# Side-chain swaps in a nanobody against a Methylosinus phosphopantetheine-binding protein

The starting design was a 123-residue nanobody set against a largely helical patch of a phosphopantetheine-binding protein from Methylosinus.

Target sequence: MADDPQEKAKLVEEIIEVIAAEGMVDRTKVTPDATIESLDLKSVDIVMILTALEEKFNVYIPMDGSLQDAKTVEALIGAIAEYVMKEREKQ

Starting nanobody: QVQLVETGGGLVQAGGSLRLSCVASGGTLVIIEMGWFRQAPGKERDFVAGIFIDTGFSYYQDSVKGRFTISRDNAKNTVYLQMNSLKPEDTAVYYCKATVARSRSDPNRIDVWGRGTLVTVSS

Predicted starting complex, target first:
């Protein structure tokens, strides 16, 4: 019911690792104000990152709404983390 | 043997502000994240805020979100907690915590705690 900030933080760390690995980006560049452009991530990189996240968390992550609208890495990661947490509450 | 020293605690009136500092020194382990916890008399030690040292992502307990800001200065191995709009219920001993590991890829994590600094918010 209530959000657990430490659970969200653990998800955020895991998502950062996937972005860095799949996007071939130095982890230290994956900062809250970074953007998809600043990390030089292409469409194919985004697809690979999402696929890896879906496998890691055993969820389906639709590319819609808040994910499409995210301008910063912080917003994108936050939307993914919230989505994963909501899916975990269903089971 | 990472050591953490907190400073900046004190007495402040409700509505006021304080900035806490935590300096990390020593040891050969990698610091993964640092954060702040607090313990009021007779209560358990509760999470306040945390930050990942290499990326700067931060996270907060809901009751402090919007009032407290955690930040880092990696050149000084220091994290700060800026506490604004303080309330009497924020009165507590504030502890710095660091989570360390042999490397970022090592799943074995160790928590290191500071000695704490007292914050008293009077009405």
């Amino acid at each position: 019911m209530a959000d657990d900030p430490q659970e969200k933080a653990k998800l955020v760390e895991e998502i950062i690792e996937v972005i860095a690995a799949e996007g071939m980006v130095d982890r230290t560049k994956v900062t809250p104000d970074a953007t998809i452009e600043s990390l030089d991530l292409k469409s194919v990189d985004i697809v690979m990152i999402l696929t890896a996240l879906e496998e890691k968390f055993n969820v389906y992550i639709p590319m819609d709404g808040s994910l499409q609208d995210a301008k910063t890495v912080e917003a994108l990661i936050g939307a993914i983390a919230e989505y994963v947490m909501k899916e975990r509450e269903k089971q | 043997q990472v050591q953490l020293v907190e400073t900046g605690g004190g007495l402040v009136q409700a509505g006021g502000s304080l900035r806490l500092s935590c300096v990390a020194s020593g040891g050969t382990l990698v610091i993964i994240e640092m954060g702040w916890f607090r313990q009021a008399p007779g209560k358990e030690r509760d999470f306040v805020a945390g930050i990942f040292i290499d990326t700067g992502f931060s996270y907060y307990q809901d009751s402090v979100k919007g009032r407290f800001t955690i930040s880092r200065d990696n050149a000084k191995n220091t994290v700060y907690l800026q506490m604004n709009s303080l309330k009497p219920e924020d009165t507590a001993v504030y502890y710095c915590k660091a989570t360390v590991a042999r490397s970022r890829s090592d799943p074995n994590r160790i928590d290191v705690w500071g000695r704490g600094t007292l914050v008293t918010v009077s009405s």

Residues are numbered sequentially along each chain, without an antibody numbering scheme. All structures and binding outcomes here were computed, and none was measured in the lab.

CDR2 supplied most of the contacts. Its F57 sat among target V12, I16, T31, P32, V73, E74 and I77, while its T55 lay against target I16, R27 and V30. Binder F52 touched target A9 and E13, and binder Y59 also rested on A9. Framework F47 covered target P5 and Q6.

Salt bridges joined binder D54 to target R27 and binder R109 to target E13. Binder R104, in CDR3, lay against target R27 despite their shared positive charge.

Each variant was built on the running best and compared with it. Swaps always refer to binder residues.

## F57Y

F57Y was predicted to destabilize the complex. The CDR2 phenylalanine had occupied a mostly nonpolar pocket including target V12, I16, P32 and I77, and with tyrosine no reliable pose emerged. Burying a hydroxyl is costly unless it finds a hydrogen-bond partner, which may have been the difficulty. F57 stayed.

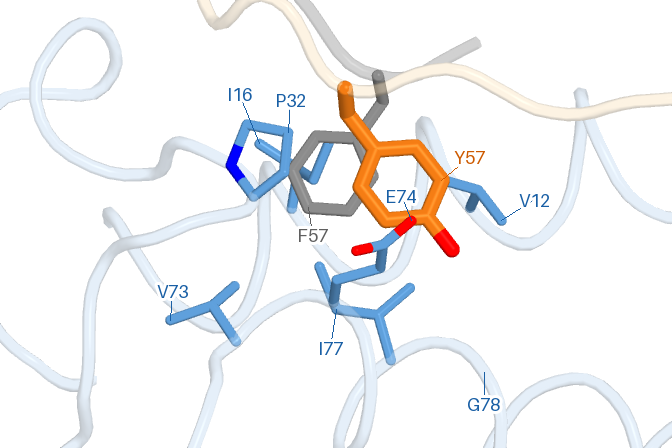
F57Y near target V12, I16, P32 and I77, with the old side chain gray, the new one orange and target residues blue. In every panel, a dashed line is a polar contact in that particular model; the text follows the consensus of the predictions, so the two can differ.

## R104L

The R104L variant was expected to be a weaker binder. Leucine removed the positive charge beside target R27, yet the nanobody could no longer be placed with confidence. Arginine had also leaned against R27, so its reach and packing may have outweighed the repulsion. The starting design remained the running best.

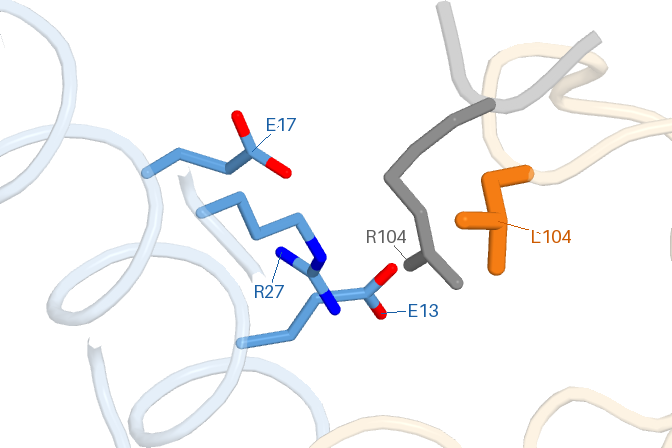
R104L with target E13, E17 and R27.

## Y59F

Y59F was predicted to stabilize the complex and became the running best. In CDR2, tyrosine had touched target A9, whereas phenylalanine reached both A9 and V12. Elsewhere, binder T55 lost its contact with target R27. Removing the hydroxyl probably let the ring settle more closely against the nonpolar face of the helix.

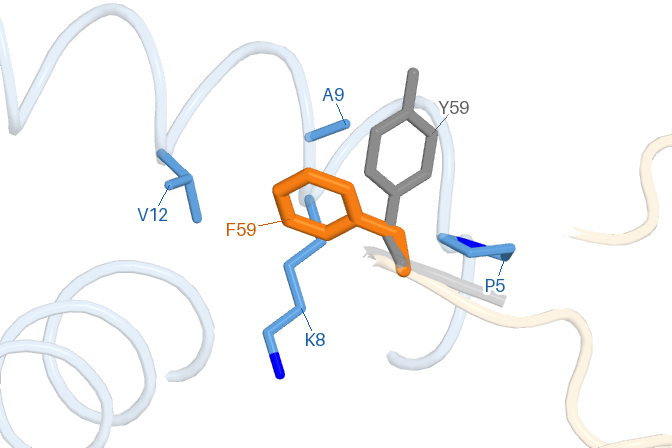
Y59F with target P5, K8, A9 and V12.

## F52L

With F52L, the nanobody was expected to be a stronger binder, and the swap was carried forward. The CDR2 ring had by then covered target A9, V12 and E13, while leucine touched only E13.

However, binder F59 gained target K8, and binder R104 formed a salt bridge with E13, although binder D54 also came near that like-charged glutamate. A smaller side chain may have allowed its neighbors to seat better.

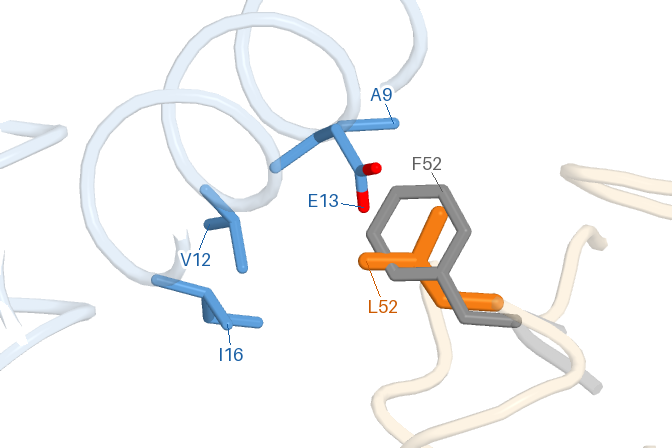
F52L with target A9, V12, E13 and I16.

## F59W

A large destabilization of the complex was predicted for F59W. Phenylalanine had fitted against target K8, A9 and V12, but tryptophan left no dependable pose. Its double ring was probably too bulky for that spot on the helix, and F59 was retained.

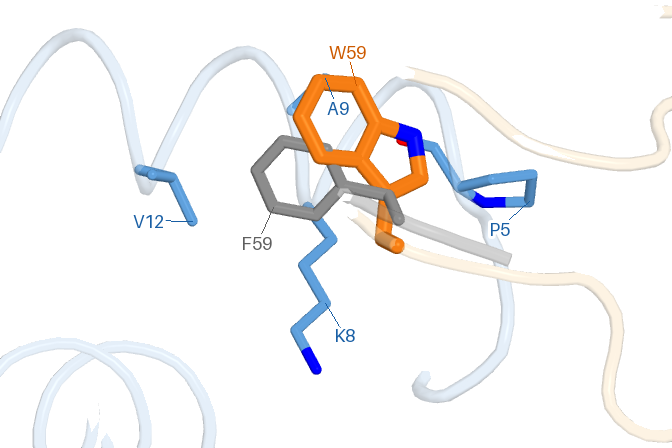
F59W with target P5, K8, A9 and V12.

## E33A

E33A gave a design expected to be a weaker binder, so it was dropped. The CDR1 glutamate had only grazed target A9, and alanine made no consistent contact with the target. So small a change in contacts did not explain the result.

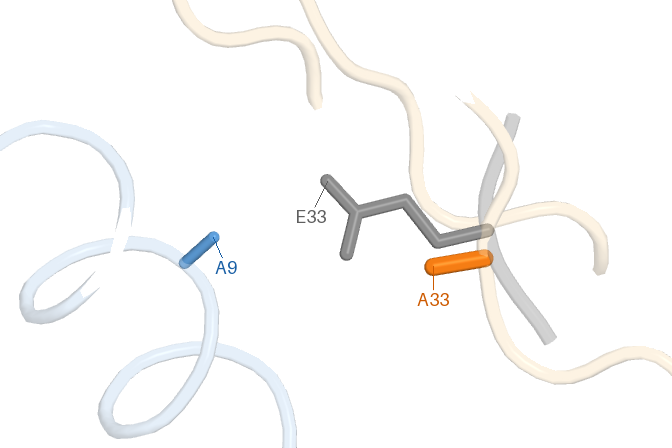
E33A with target A9.

## F59Y

Restoring tyrosine through F59Y was predicted to destabilize the complex severely. The fit against target K8, A9 and V12 gave way to an uncertain pose, and phenylalanine was kept. Tyrosine had been accommodated in the starting design, which still had F52. The arrangement around L52 may have been less tolerant of the hydroxyl.

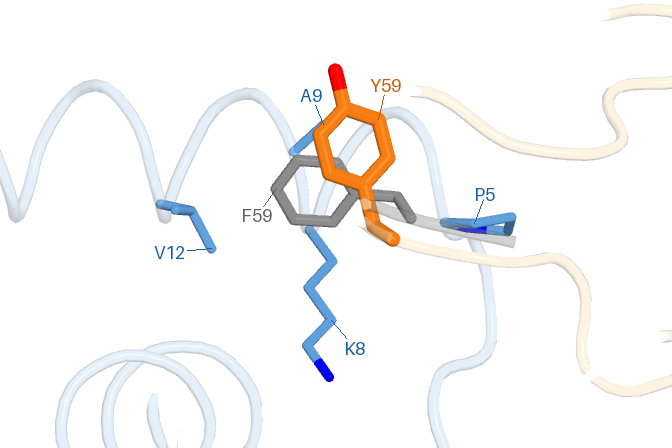
F59Y with target P5, K8, A9 and V12.

## F59Y + R104S

The F59Y + R104S variant was expected to be a much weaker binder and was discarded. It replaced both the ring on target K8, A9 and V12 and the arginine that paired with target E13 and lay against R27. No convincing pose remained. Since F59Y alone had already caused a large predicted loss, serine's share could not be judged.

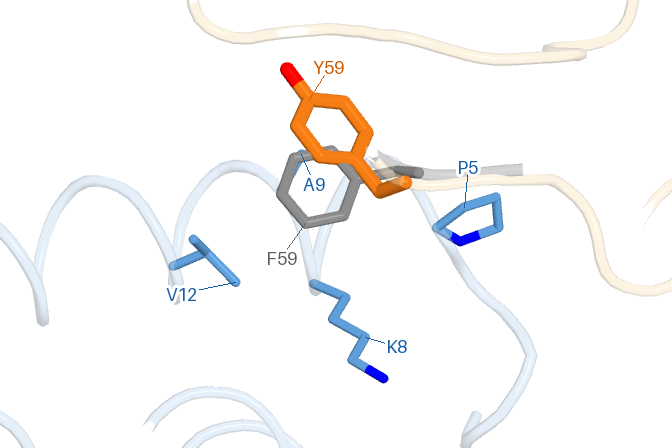
The F59Y swap of this pair, with target P5, K8, A9 and V12.

## F57R

F57R was predicted to destabilize the complex greatly. Phenylalanine had nestled among target V12, I16, T31, P32, E74 and I77, and the arginine variant could not be placed reliably. Although target E74 offered an opposite charge, the pocket was mostly hydrophobic. As with tyrosine, a polar tip seemed to suit it poorly, and F57 stayed.

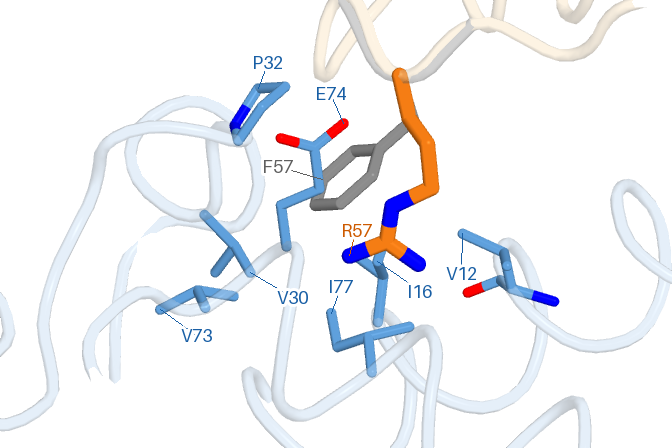
F57R laid onto the earlier design's pose, with target V12, I16, P32, E74 and I77.

## G56Q + F59W

Combining G56Q + F59W gave what was expected to be a far weaker binder. In CDR2, glycine had brushed target P32, while F59 had rested on target K8, A9 and V12. With both enlarged, the pose became uncertain. Tryptophan alone could account for this, leaving glutamine's effect unknown. Neither swap was kept.

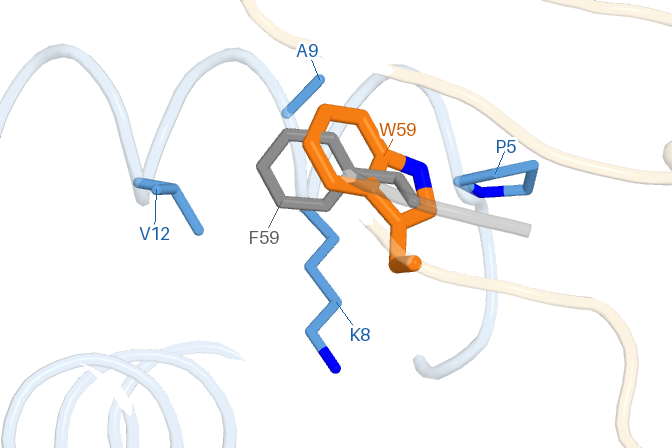
The F59W swap of this pair, with target P5, K8, A9 and V12.

## K97R

K97R was predicted to leave the stability of the complex about unchanged. At the base of CDR3, lysine and arginine alike only skimmed target Q6, consistent with a peripheral position that accepted either. Binder R109 regained its salt bridge with target E13, and binder D54 moved away from E13, without evident net benefit. The running best kept K97.

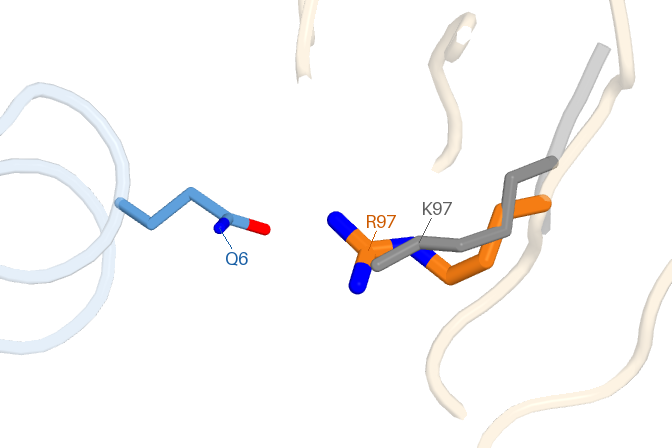
K97R with target Q6.

## I32T

The I32T variant was expected to be neither a stronger nor a weaker binder, and it was not adopted. Both side chains at this CDR1 position made only glancing contact with target E13. Binder R109 replaced R104 as that glutamate's salt-bridge partner, and binder D54 drew away from it. The arginines may have been roughly interchangeable in this role.

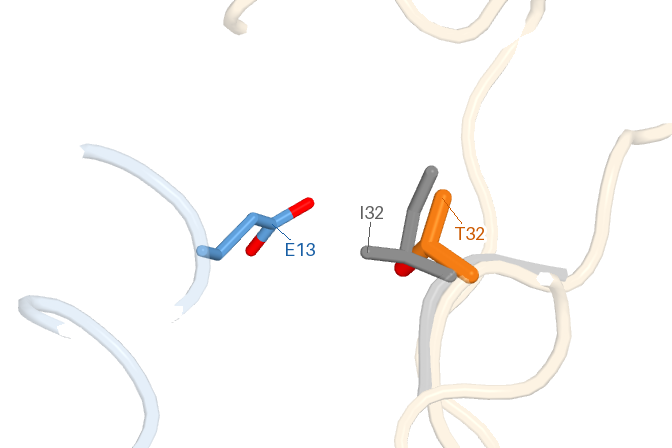
I32T with target E13.

## D54K

For D54K, the prediction was a sharply destabilized complex. The CDR2 aspartate had formed a salt bridge with target R27 while sitting near the like-charged target E13, and lysine yielded no trustworthy pose. Reversing the charge would turn the attraction to R27 into repulsion, which apparently outweighed any relief near E13. D54 was retained.

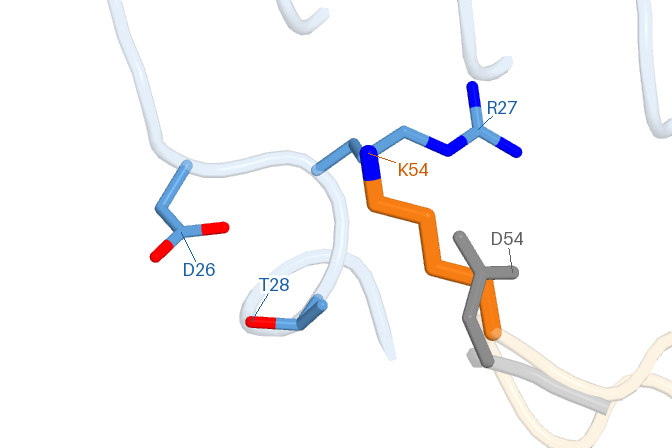
D54K laid onto the earlier design's pose, with target D26, R27 and T28.

## L52R

L52R was expected to make the nanobody a much weaker binder. Leucine had rested on target E13, but the arginine variant docked differently. There, R52 hydrogen-bonded to target T51, formed a salt bridge with target E54 and touched target M63. These contacts belonged to another surface, suggesting that the long, charged side chain fitted the original site badly. Leucine stayed.

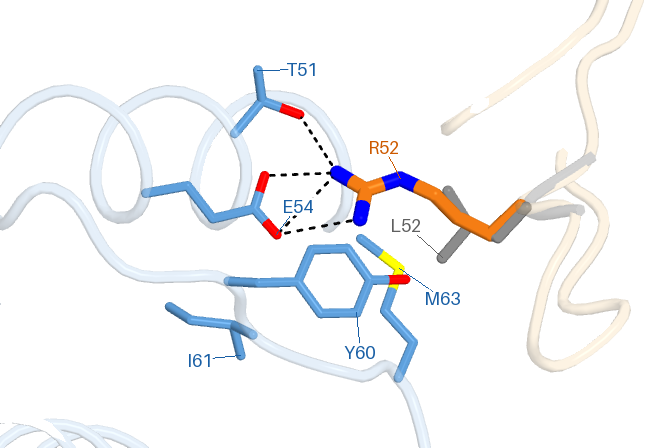
L52R with target T51, E54 and M63, the old binder laid onto the new pose.

## G56V + F59Y

Together, G56V + F59Y were predicted to destabilize the complex strongly. Glycine had been at the edge of target P32 and phenylalanine against target K8, A9 and V12, but the double variant had no well-defined pose. It was set aside. Because it carried the tyrosine already disfavored in this background, it revealed little about valine.

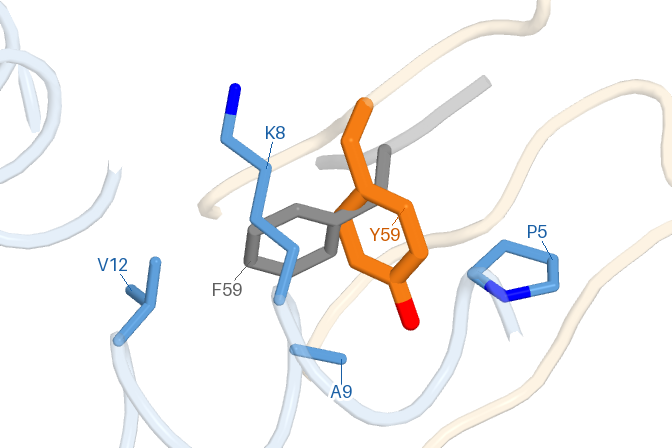
The F59Y swap of this pair, with target P5, K8, A9 and V12.

## G56V + K97N

The G56V + K97N variant was expected to be a stronger binder and became the running best. Valine packed against target P32, which glycine had scarcely reached. Asparagine gave up lysine's faint contact with target Q6, and binder D54 no longer sat close to target E13.

Nonpolar contact with the proline ring was a plausible source of the gain. However, neither swap was tested alone, so the credit belonged to the pair.

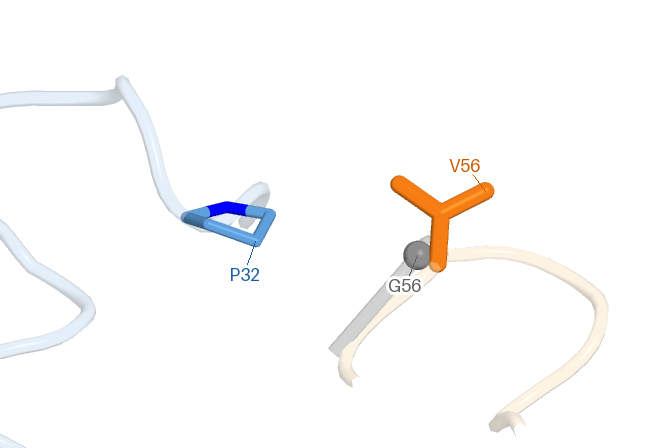
The G56V swap of this pair, with target P32.

## L52Y

L52Y was predicted to destabilize the complex markedly. In the running best, leucine touched target V12 and E13, whereas tyrosine left the placement unresolved. Phenylalanine had been accommodated here earlier, though less favorably than leucine, so a ring plus a hydroxyl probably asked too much of the space. L52 remained.

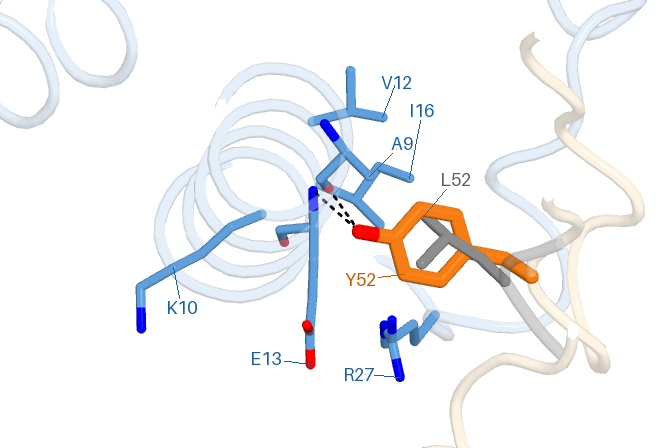
L52Y with target A9, V12, E13 and I16.

## E33R + F59I

With E33R + F59I, a far weaker binder was expected, and neither swap was kept. Glutamate had lightly touched target A9, next to where phenylalanine covered target K8, A9 and V12. The variant had no credible pose. The charge reversal, the loss of the flat ring, or both could have been responsible.

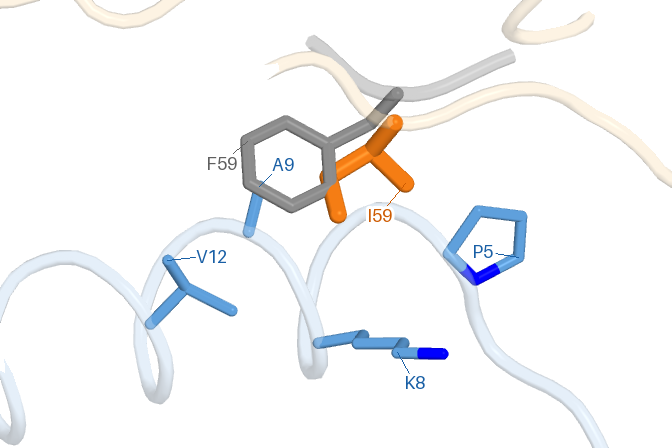
The F59I swap of this pair, with target P5, K8, A9 and V12.

## D54Y

D54Y was predicted to destabilize the complex substantially. Aspartate had paired with target R27 and packed against target T28. Tyrosine lost the salt bridge and only grazed T28. Together with D54K, this suggested that the position needed its negative charge, and aspartate was kept.

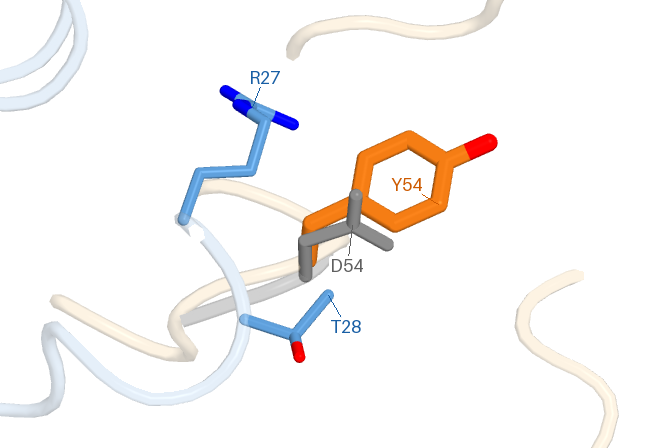
D54Y with target R27 and T28.

## The final design

The best design overall carried F52L + G56V + Y59F + K97N. It was expected to be a much stronger binder than the starting nanobody, although its modelled interface was only moderately certain.

Final nanobody: QVQLVETGGGLVQAGGSLRLSCVASGGTLVIIEMGWFRQAPGKERDFVAGILIDTVFSFYQDSVKGRFTISRDNAKNTVYLQMNSLKPEDTAVYYCNATVARSRSDPNRIDVWGRGTLVTVSS

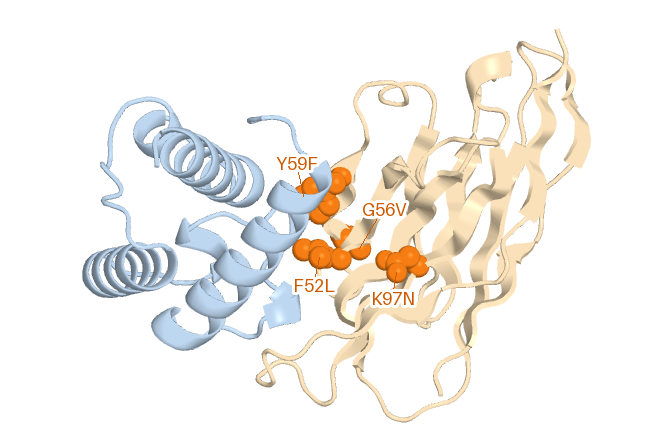
The whole final complex, with the target pale blue, the binder pale orange and the side chains that differ from the start as orange spheres.

## What this target wants from a binder

The predictions favored a closely fitted, nonpolar CDR2 surface. Binder position 57 preferred phenylalanine in the pocket around target V12, I16, P32 and I77. Position 59 preferred phenylalanine against target K8, A9 and V12, and position 52 did best with the smaller leucine beside target V12 and E13. Valine at 56, on target P32, was favored together with asparagine at 97. Binder T55, F37 and F47 added packing but were never varied.

Around this core, the predictions favored aspartate at binder position 54 to pair with target R27, and an arginine within reach of target E13, supplied by R109 in the final design. Binder R104 fared better than leucine despite lying beside R27, and binder E33 fared better than alanine for unclear reasons. Positions 32 and 97 tolerated modest changes.

The swaps to avoid, on these predictions, were tyrosine or arginine at 52 and 57, tyrosine or tryptophan at 59, and lysine or tyrosine in place of the acid at 54.